Q: The target is a DUF2384 domain-containing protein from the Bacteroidota/Chlorobiota group, with this sequence: MNYASWDLSTAAAKISKGLPLRILTDIQKRLELSNTELAEAISIPVRTLARRRNEKRLSPTESERAWRIARLIDRAAEVLGGEEKARKWMKGPNYALGNVSPIEMAKTEPGTEIVEQLLGQIEHGIPV

The starting binder is an antibody Fv: VH: QVQLQQSGAELVRPGTSVKISCKASGYTFKKYFIGWVKQRPGHGLEWIGDINPGNGRINYNEKFKGKATLTADTSSSTAYMQLSSLTSEDSAVYFCATVGLALSYWGQGTTLTVSS VL: DIQMTQSSSSFSVSLGDRTTITCKASEDIIILLAWFQQKPGNAPRLLISGANKLQTGVPSRFSGSGSGKDYTLSITSLQTEDVATYYCQQMLRSPGTFGGGTKLEIK

Predicted structure:
């Protein structure tokens, strides 16, 4: 998938309309998550997730949370050199994050920004 | 350019404490952790710990818990390491460094000599 | 703790030769490994981060490779200024442990 390639104006427009449920299937498959783990990663109760299946689109708020995770997976795969490395990195405790996993950090927008900065450092080796 | 300037050499007696400073310039101080490294002849480089100046979070190497205390003062862009209950085993060169993925920028080192 | 092993403590190498320095982690560190150069009286200098990302100002004769547990620093066309001790360090998990160092000497 190519969620990291969206410029911010494109991402904002698509998120405002609500993303299709496919983004959740993509995240779940790429990170090998259970339904419970997926619900936690995007901060949606499991019951709400089941209801969205009938509605075929996420709300704008849910879409923004899903897009944050999806673009981090895309970025991690690019920077670390593959899907398997991205999955392991996203799910495992990380020293630079205080032994919190990137997926756990990404539950908030400030935490997502920290993970983005860390990936930038891995890619370029230079602090910003 | 990023610069870490450490305090000068220290000669101290066993059982005392010392506080080594590491003043940062050339970047946003809260952006990076400051890490501390010990080097003795024959022992290579040992990571002591690091501090996140942005939120005060500290990671210690278990070996140095109780020996080292890390602090940071954001108003002066200065990190500190206090070493307590000094023994001859604490005689070393101590470095500070900016921590991201790697230790990118290093201070010049502070030589500590613990002598009876 | 993740142990970092540099199996050779020193090498004697001729000017202009190619040499490699190895580093082995006790656990998978993905690619979160750095290489440092240290000359006597100086602080260590970061050469490579992320296993293979050459830092600004480091000559292109230096390169890094590896993933998982096994990593290599290569120096082609060795120069006199490359005489130093080289350390690896993992930064995946706290504590960020160093290898024991490998000293390069010129014959």
């Amino acid at each position: 998938m190519n969620y990291a390639s969206w410029d911010l104006s494109t991402a904002a427009a698509k998120i405002s309309k609500g993303l299709p449920l496919r983004i959740l299937t993509d995240i779940q498959k790429r990170l090998e998550l259970s339904n419970t783990e997926l619900a936690e990663a995007i901060s949606i109760p499991v019951r709400t997730l089941a209801r969205r299946r009938n509605e075929k689109r996420l709300s704008p708020t849910e879409s923004e949370r899903a897009w944050r995770i999806a673009r981090l997976i895309d970025r991690a795969a690019e920077v670390l050199g593959g899907e398997e490395k991205a999955r392991k990195w996203m799910k495992g405790p990380n020293y630079a994050l205080g032994n919190v996993s990137p997926i756990e950090m990404a539950k908030t927008e400030p935490g997502t920004e920290i993970v983005e900065q860390l990936l930038g450092q891995i890619e370029h080796g230079i602090p910003v | 350019q990023v610069q870490l300037q450490q305090s000068g050499a220290e000669l101290v007696r066993p059982g005392t404490s010392v506080k080594i400073s590491c003043k940062a310039s050339g970047y946003t101080f809260k952006k990076y952790f400051i890490g501390w490294v010990k080097q003795r002849p024959g022992h290579g480089l040992e990571w002591i710990g690091d501090i996140n100046p942005g939120n005060g979070r500290i990671n210690y190497n278990e070996k140095f818990k109780g020996k080292a205390t890390l602090t940071a003062d954001t108003s002066s862009s200065t990190a500190y390491m206090q070493l307590s209950s000094l023994t001859s085993e604490d005689s070393a060169v101590y470095f500070c460094a900016t921590v991201g993925l790697a230790l990118s920028y290093w201070g010049q080192g502070t030589t500590l000599t613990v002598s009876s | 703790d993740i142990q970092m092993t540099q199996s050779s403590s020193s090498f004697s190498v001729s000017l202009g030769d190619r040499t490699t320095i190895t580093c082995k982690a006790s656990e998978d560190i993905i690619i979160l490994l750095a290489w440092f150069q240290q000359k006597p009286g100086n602080a260590p200098r970061l050469l490579i981060s992320g296993a293979n990302k050459l830092q600004t100002g480091v000559p292109s004769r230096f390169s890094g490779s590896g993933s998982g547990k096994d990593y290599t620093l290569s120096i082609t066309s060795l120069q006199t200024e490359d005489v130093a001790t080289y350390y690896c360090q993992q930064m995946l998990r706290s504590p960020g442990t160093f290898g024991g160092g490998t000293k390069l000497e010129i014959k």

Where does it sit?

A: It covers helical target residues, including Leu80, Lys85, Lys88, Trp89, Gln121 and Ile122, the loop around Tyr95, and the tail ending in Pro127 and Val128. Numbering runs sequentially along each chain, without an antibody scheme. All structures and binding outcomes here are computed, and none has been tested experimentally.

Q: What happens with VH L101E and VL K53R?

A: The pair is predicted to bind far worse than the start, with no reliable placement on the target. VH Leu101, in CDR-H3, originally rests against target Gln121 and Ile122, while VL Lys53 grazes Ile122 and Glu123. Burying a carboxylate there could be costly, but the two mutations cannot be separated.

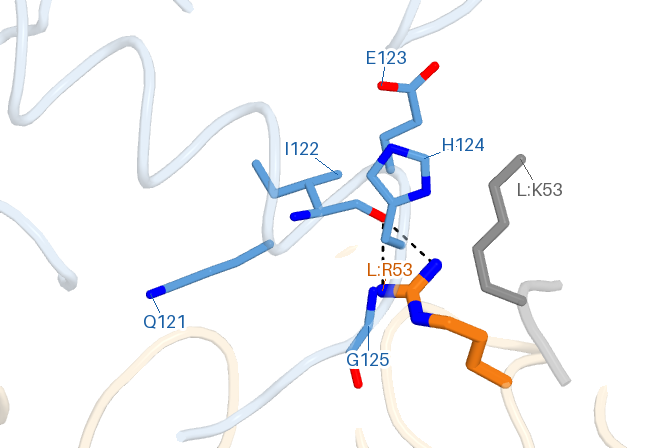
VL K53R near target Ile122 and Glu123, with the old side chain gray, the new one orange and target residues blue. Throughout, dashed lines are the polar contacts of just the one model drawn; the text goes by what most predictions agree on, which may be fewer bonds.

Q: And VH K31R with VL K53T?

A: This design is predicted to bind far worse. VH Lys31 in CDR-H1 starts against target Val128, and arginine keeps its charge, while threonine shortens a peripheral VL side chain. The complex is too uncertain to give new contacts, and the old ones do not explain the drop.

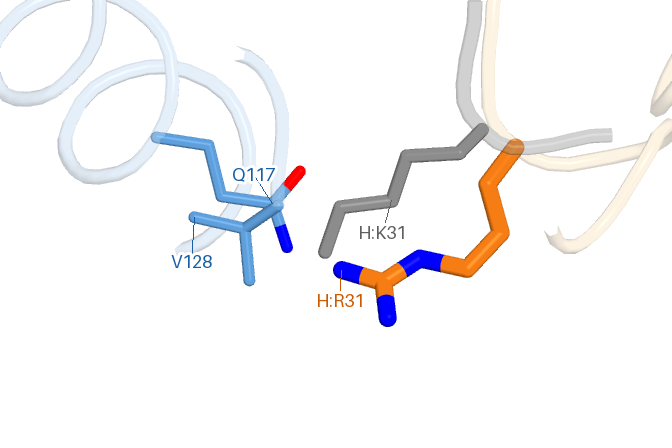
VH K31R, laid onto the earlier pose, near target Gln117 and Val128.

Q: What about VH Y32K and VH S104N?

A: Predicted binding is about the same, so the start remains the incumbent. VH Lys32 keeps the tyrosine's contact and backbone hydrogen bond with target Val128 but lets go of Pro127. VH Asn104 leans more fully on that proline than serine does, perhaps compensating.

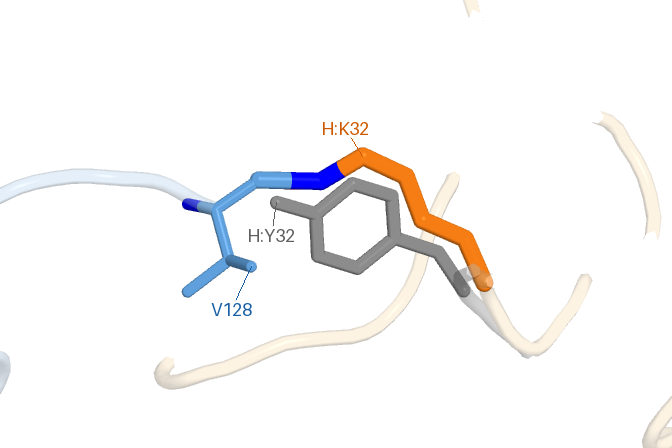
VH Y32K beside target Val128, with the old binder laid onto the new pose.

Q: How does VH L101H fare?

A: It is predicted to bind better and becomes the incumbent. Where leucine meets target Gln121 and Ile122, histidine meets Gln121, Ile126 and Pro127, so its flat, polar ring seems suited to the junction of helix and tail. Elsewhere, VL Lys53 gains a hydrogen bond to the target's Glu123 backbone, while VH Asp50 loses its bond to Tyr95 and VL Asp28 its salt bridge to Lys88.

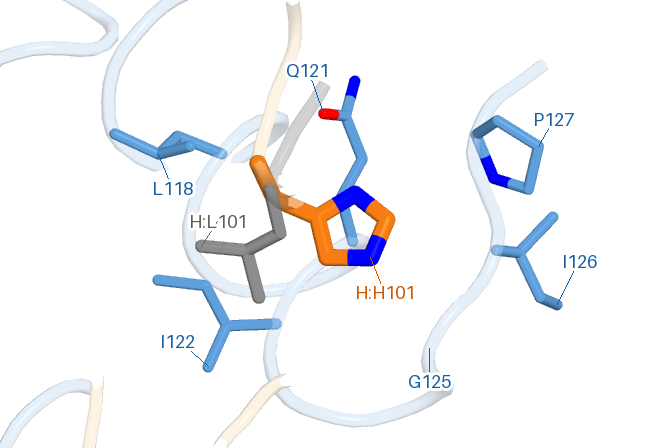
VH L101H among target Gln121, Ile122, Ile126 and Pro127.

Q: What do VL I31T and VL L32D do?

A: Together they are predicted to bind worse than the incumbent. In CDR-L1, VL Ile31 lies against target Leu80 and VL Leu32 against Ile122. Threonine only brushes Leu80 and Lys85, and aspartate finds no lasting partner. Polar groups probably make poor cover for this hydrophobic patch.

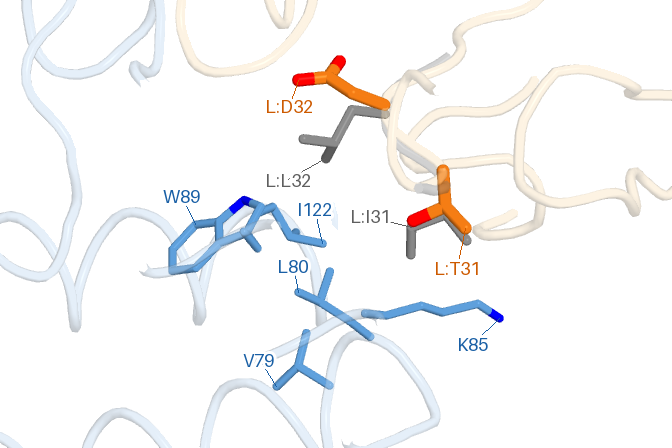
VL I31T and L32D near target Leu80, Lys85 and Ile122.

Q: And VH G100D with VL D28Y?

A: The design is predicted to bind far worse, and its position on the target is unresolved. In the incumbent, VH Gly100 skims target Ala96 and Gln121, and VL Asp28 touches Lys88 and forms a backbone hydrogen bond with it. Crowding in CDR-H3 or losing an acid beside lysine could each be responsible.

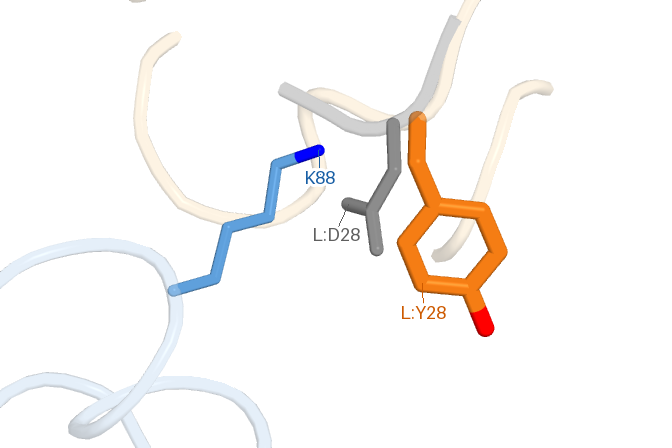
VL D28Y, laid onto the earlier pose, beside target Lys88.

Q: What about VH V99R and VL M91Q?

A: This pair is predicted to bind better and is carried forward. VH Val99 simply touches target Tyr95, whereas arginine lies along Tyr95 and Ala96 and hydrogen-bonds to their backbone, a natural role for a long donor beside a loop. VL Gln91 keeps methionine's contact with Tyr95. VH Gly100 and His101 also gain hydrogen bonds to the tail's backbone, although VH Lys31 releases target Val128. Arginine's new bonds are suggestive, but neither mutation is seen alone.

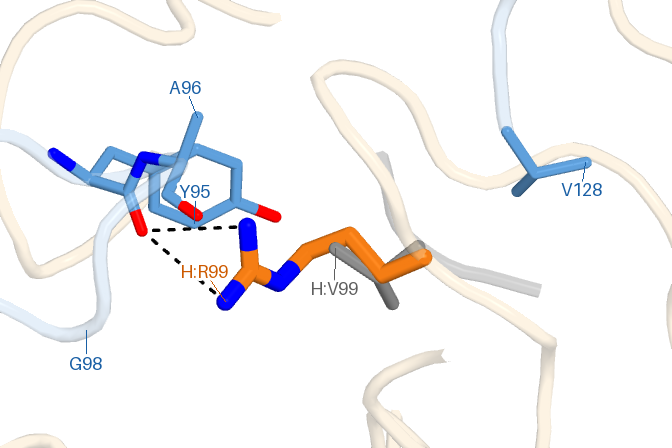
VH V99R beside target Tyr95 and Ala96.

Q: What happens with VH Y32G and VL D28N?

A: They are predicted to bind far worse. Glycine removes the VH ring resting on target Val128, and VH Gly100 and His101 lose their backbone bonds to Pro127. In this incumbent, VL Asp28 has a salt bridge to target Lys85 and a backbone hydrogen bond with Lys88, whereas neutral asparagine merely touches Lys88. Both regions may contribute to the loss.

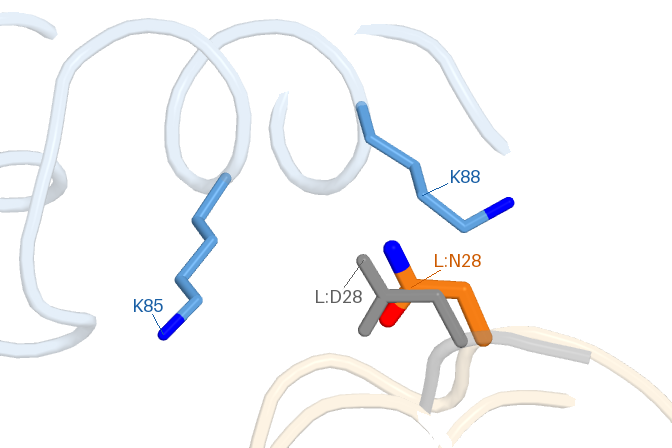
VL D28N near target Lys85 and Lys88.

Q: How do VH S104P and VL S49A fare?

A: Predicted binding is worse. VH Ser104 sits against target Pro127 and the VL framework's Ser49 just reaches Gly125, but neither replacement holds a contact. VH Gly100 also loses its bond to Pro127, so proline's restricted backbone may be reshaping CDR-H3.

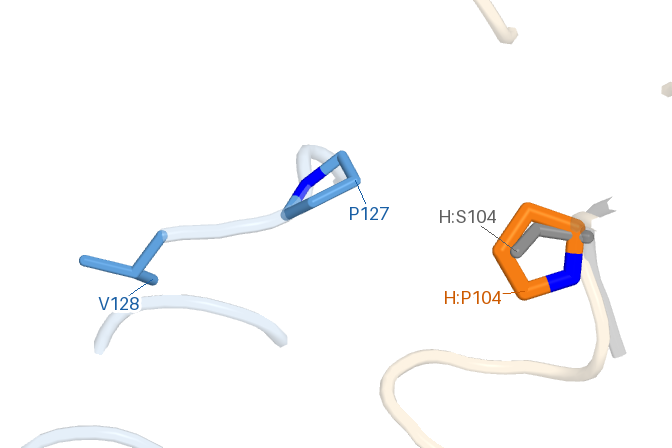
VH S104P near target Pro127 and Val128.

Q: And VH G100Y with VH H101M?

A: This design is predicted to bind far worse. VH Gly100 bonds backbone to backbone with target Pro127, while tyrosine makes no stable contact. VH Met101 retains histidine's contacts with target Leu118, Gln121 and Ile122 but loses Ile126 and Pro127, hydrogen bonds included. Covering the helix apparently does not make up for releasing the tail.

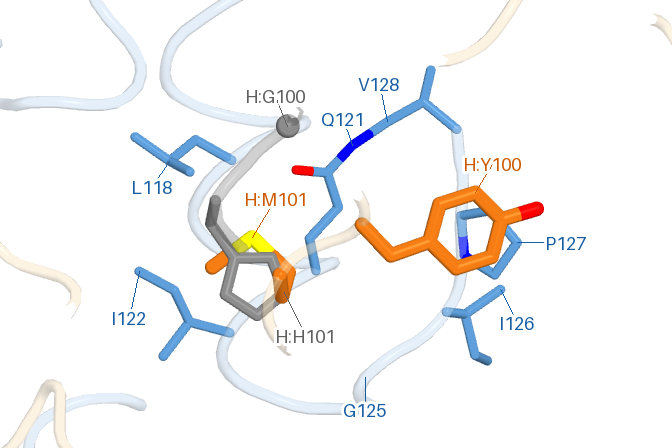
VH G100Y and H101M near target Leu118, Gln121, Ile122, Ile126 and Pro127.

Q: What do VH F33L and VL Q91A do?

A: They are predicted to bind worse. VH Phe33 lies against target Gly98, where a flat ring can approach the backbone closely, but leucine only grazes Ala96 and Gly98. VL Ala91 still touches target Tyr95, as glutamine does. VH Gly100 and His101 lose their hydrogen bonds to the tail, which may outweigh a new one from His101 to target Gln121.

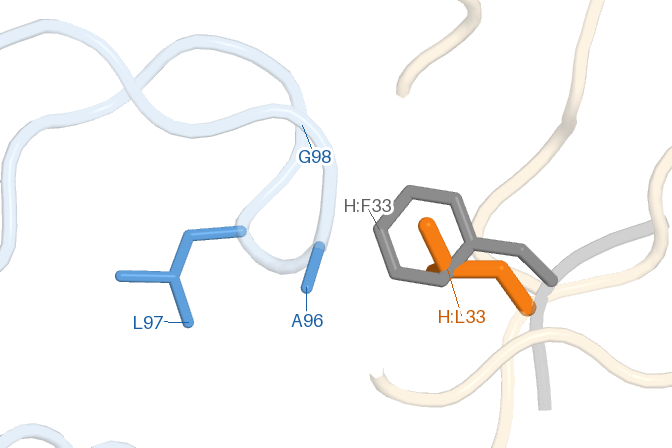
VH F33L near target Ala96 and Gly98.

Q: What about VL D28F?

A: It is predicted to bind far worse, with no dependable arrangement of the complex. Phenylalanine cannot replace aspartate's salt bridge to target Lys85, and it puts a bulky nonpolar ring beside Lys88. The tyrosine and asparagine designs also remove this charge, but here the mutation stands alone. A small acid seems to suit these lysines.

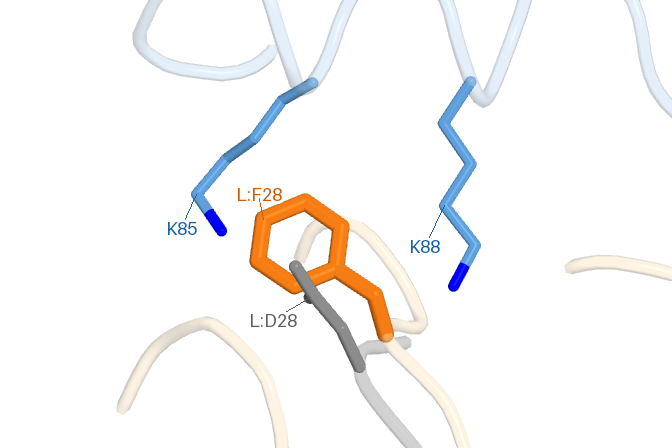
VL D28F, laid onto the earlier pose, near target Lys85 and Lys88.

Q: What happens with VH R57S and VL Q91R?

A: The pair is predicted to bind worse. Serine gives up VH Arg57's light contact with target Gly98 and Val100. VL Arg91 keeps glutamine's contact with target Tyr95 and adds a hydrogen bond to the Val128 backbone. However, VH Tyr32 leaves Val128, VH Trp47 leaves Tyr95, and VH Asn59 loses its bond to Gly98, so the gain seems to cost more than it brings.

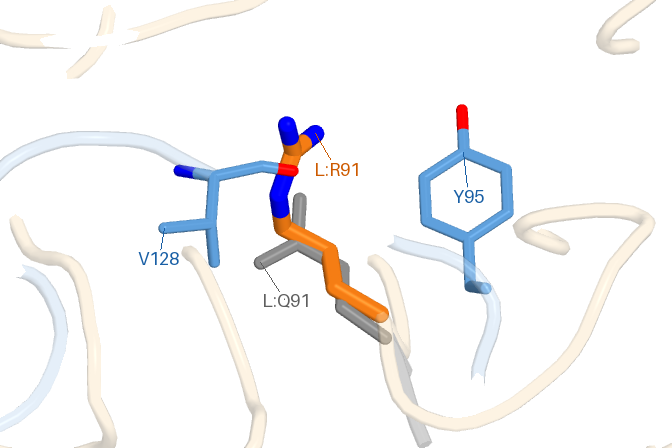
VL Q91R near target Tyr95 and Val128.

Q: How do VH A102S and VL G96A fare?

A: They are predicted to bind better, giving a new incumbent. VH Ser102 touches target Pro127 just as alanine does. In CDR-L3, VL Ala96 sits against target Tyr95, which glycine scarcely reaches, although VL Gln89 loses its hydrogen bond to that tyrosine. The added methyl plausibly fills a gap, but its share of the improvement is unknown.

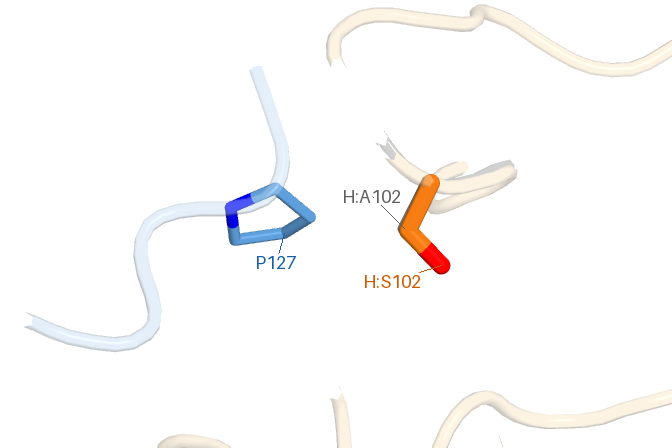
VH A102S beside target Pro127.

Q: Which design is best overall?

A: It is this incumbent, carrying VH V99R, L101H and A102S with VL M91Q and G96A. It is predicted to bind far better than the start, with a confidently modelled interface.

Its sequence is: VH: QVQLQQSGAELVRPGTSVKISCKASGYTFKKYFIGWVKQRPGHGLEWIGDINPGNGRINYNEKFKGKATLTADTSSSTAYMQLSSLTSEDSAVYFCATRGHSLSYWGQGTTLTVSS VL: DIQMTQSSSSFSVSLGDRTTITCKASEDIIILLAWFQQKPGNAPRLLISGANKLQTGVPSRFSGSGSGKDYTLSITSLQTEDVATYYCQQQLRSPATFGGGTKLEIK

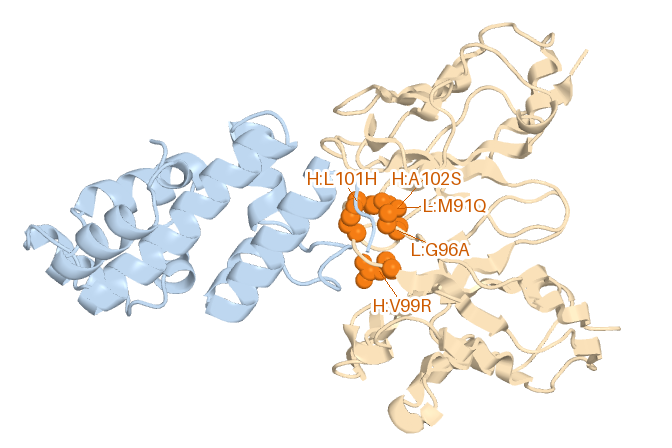
The whole final complex, with the target pale blue, the binder pale orange and side chains that differ from the start as orange spheres.

Q: What does this target want from a binder?

A: The predictions favor holding the target's tail and its Tyr95 loop together. For the tail, that means VH Gly100 and His101 making backbone hydrogen bonds, small VH residues at 102 and 104 against Pro127, and a side chain at VH 32 long enough to reach Val128. For the loop, they favor VH Arg99 as a donor to the backbone, VH Trp47 with VL Gln91 and Ala96 around Tyr95, and VH Phe33 against Gly98.

Along the helices, they favor hydrophobic VL residues at 30 to 32 over target Leu80, Trp89 and Ile122, with acidic VL Glu27 and Asp28 facing Lys88 and Lys85.

The clearest thing to avoid is an aromatic replacement for VL Asp28. Paired mutations also argue, less directly, against polar residues at VL 31 and 32, side chains at VH 100, glutamate or methionine at VH 101, and proline at VH 104.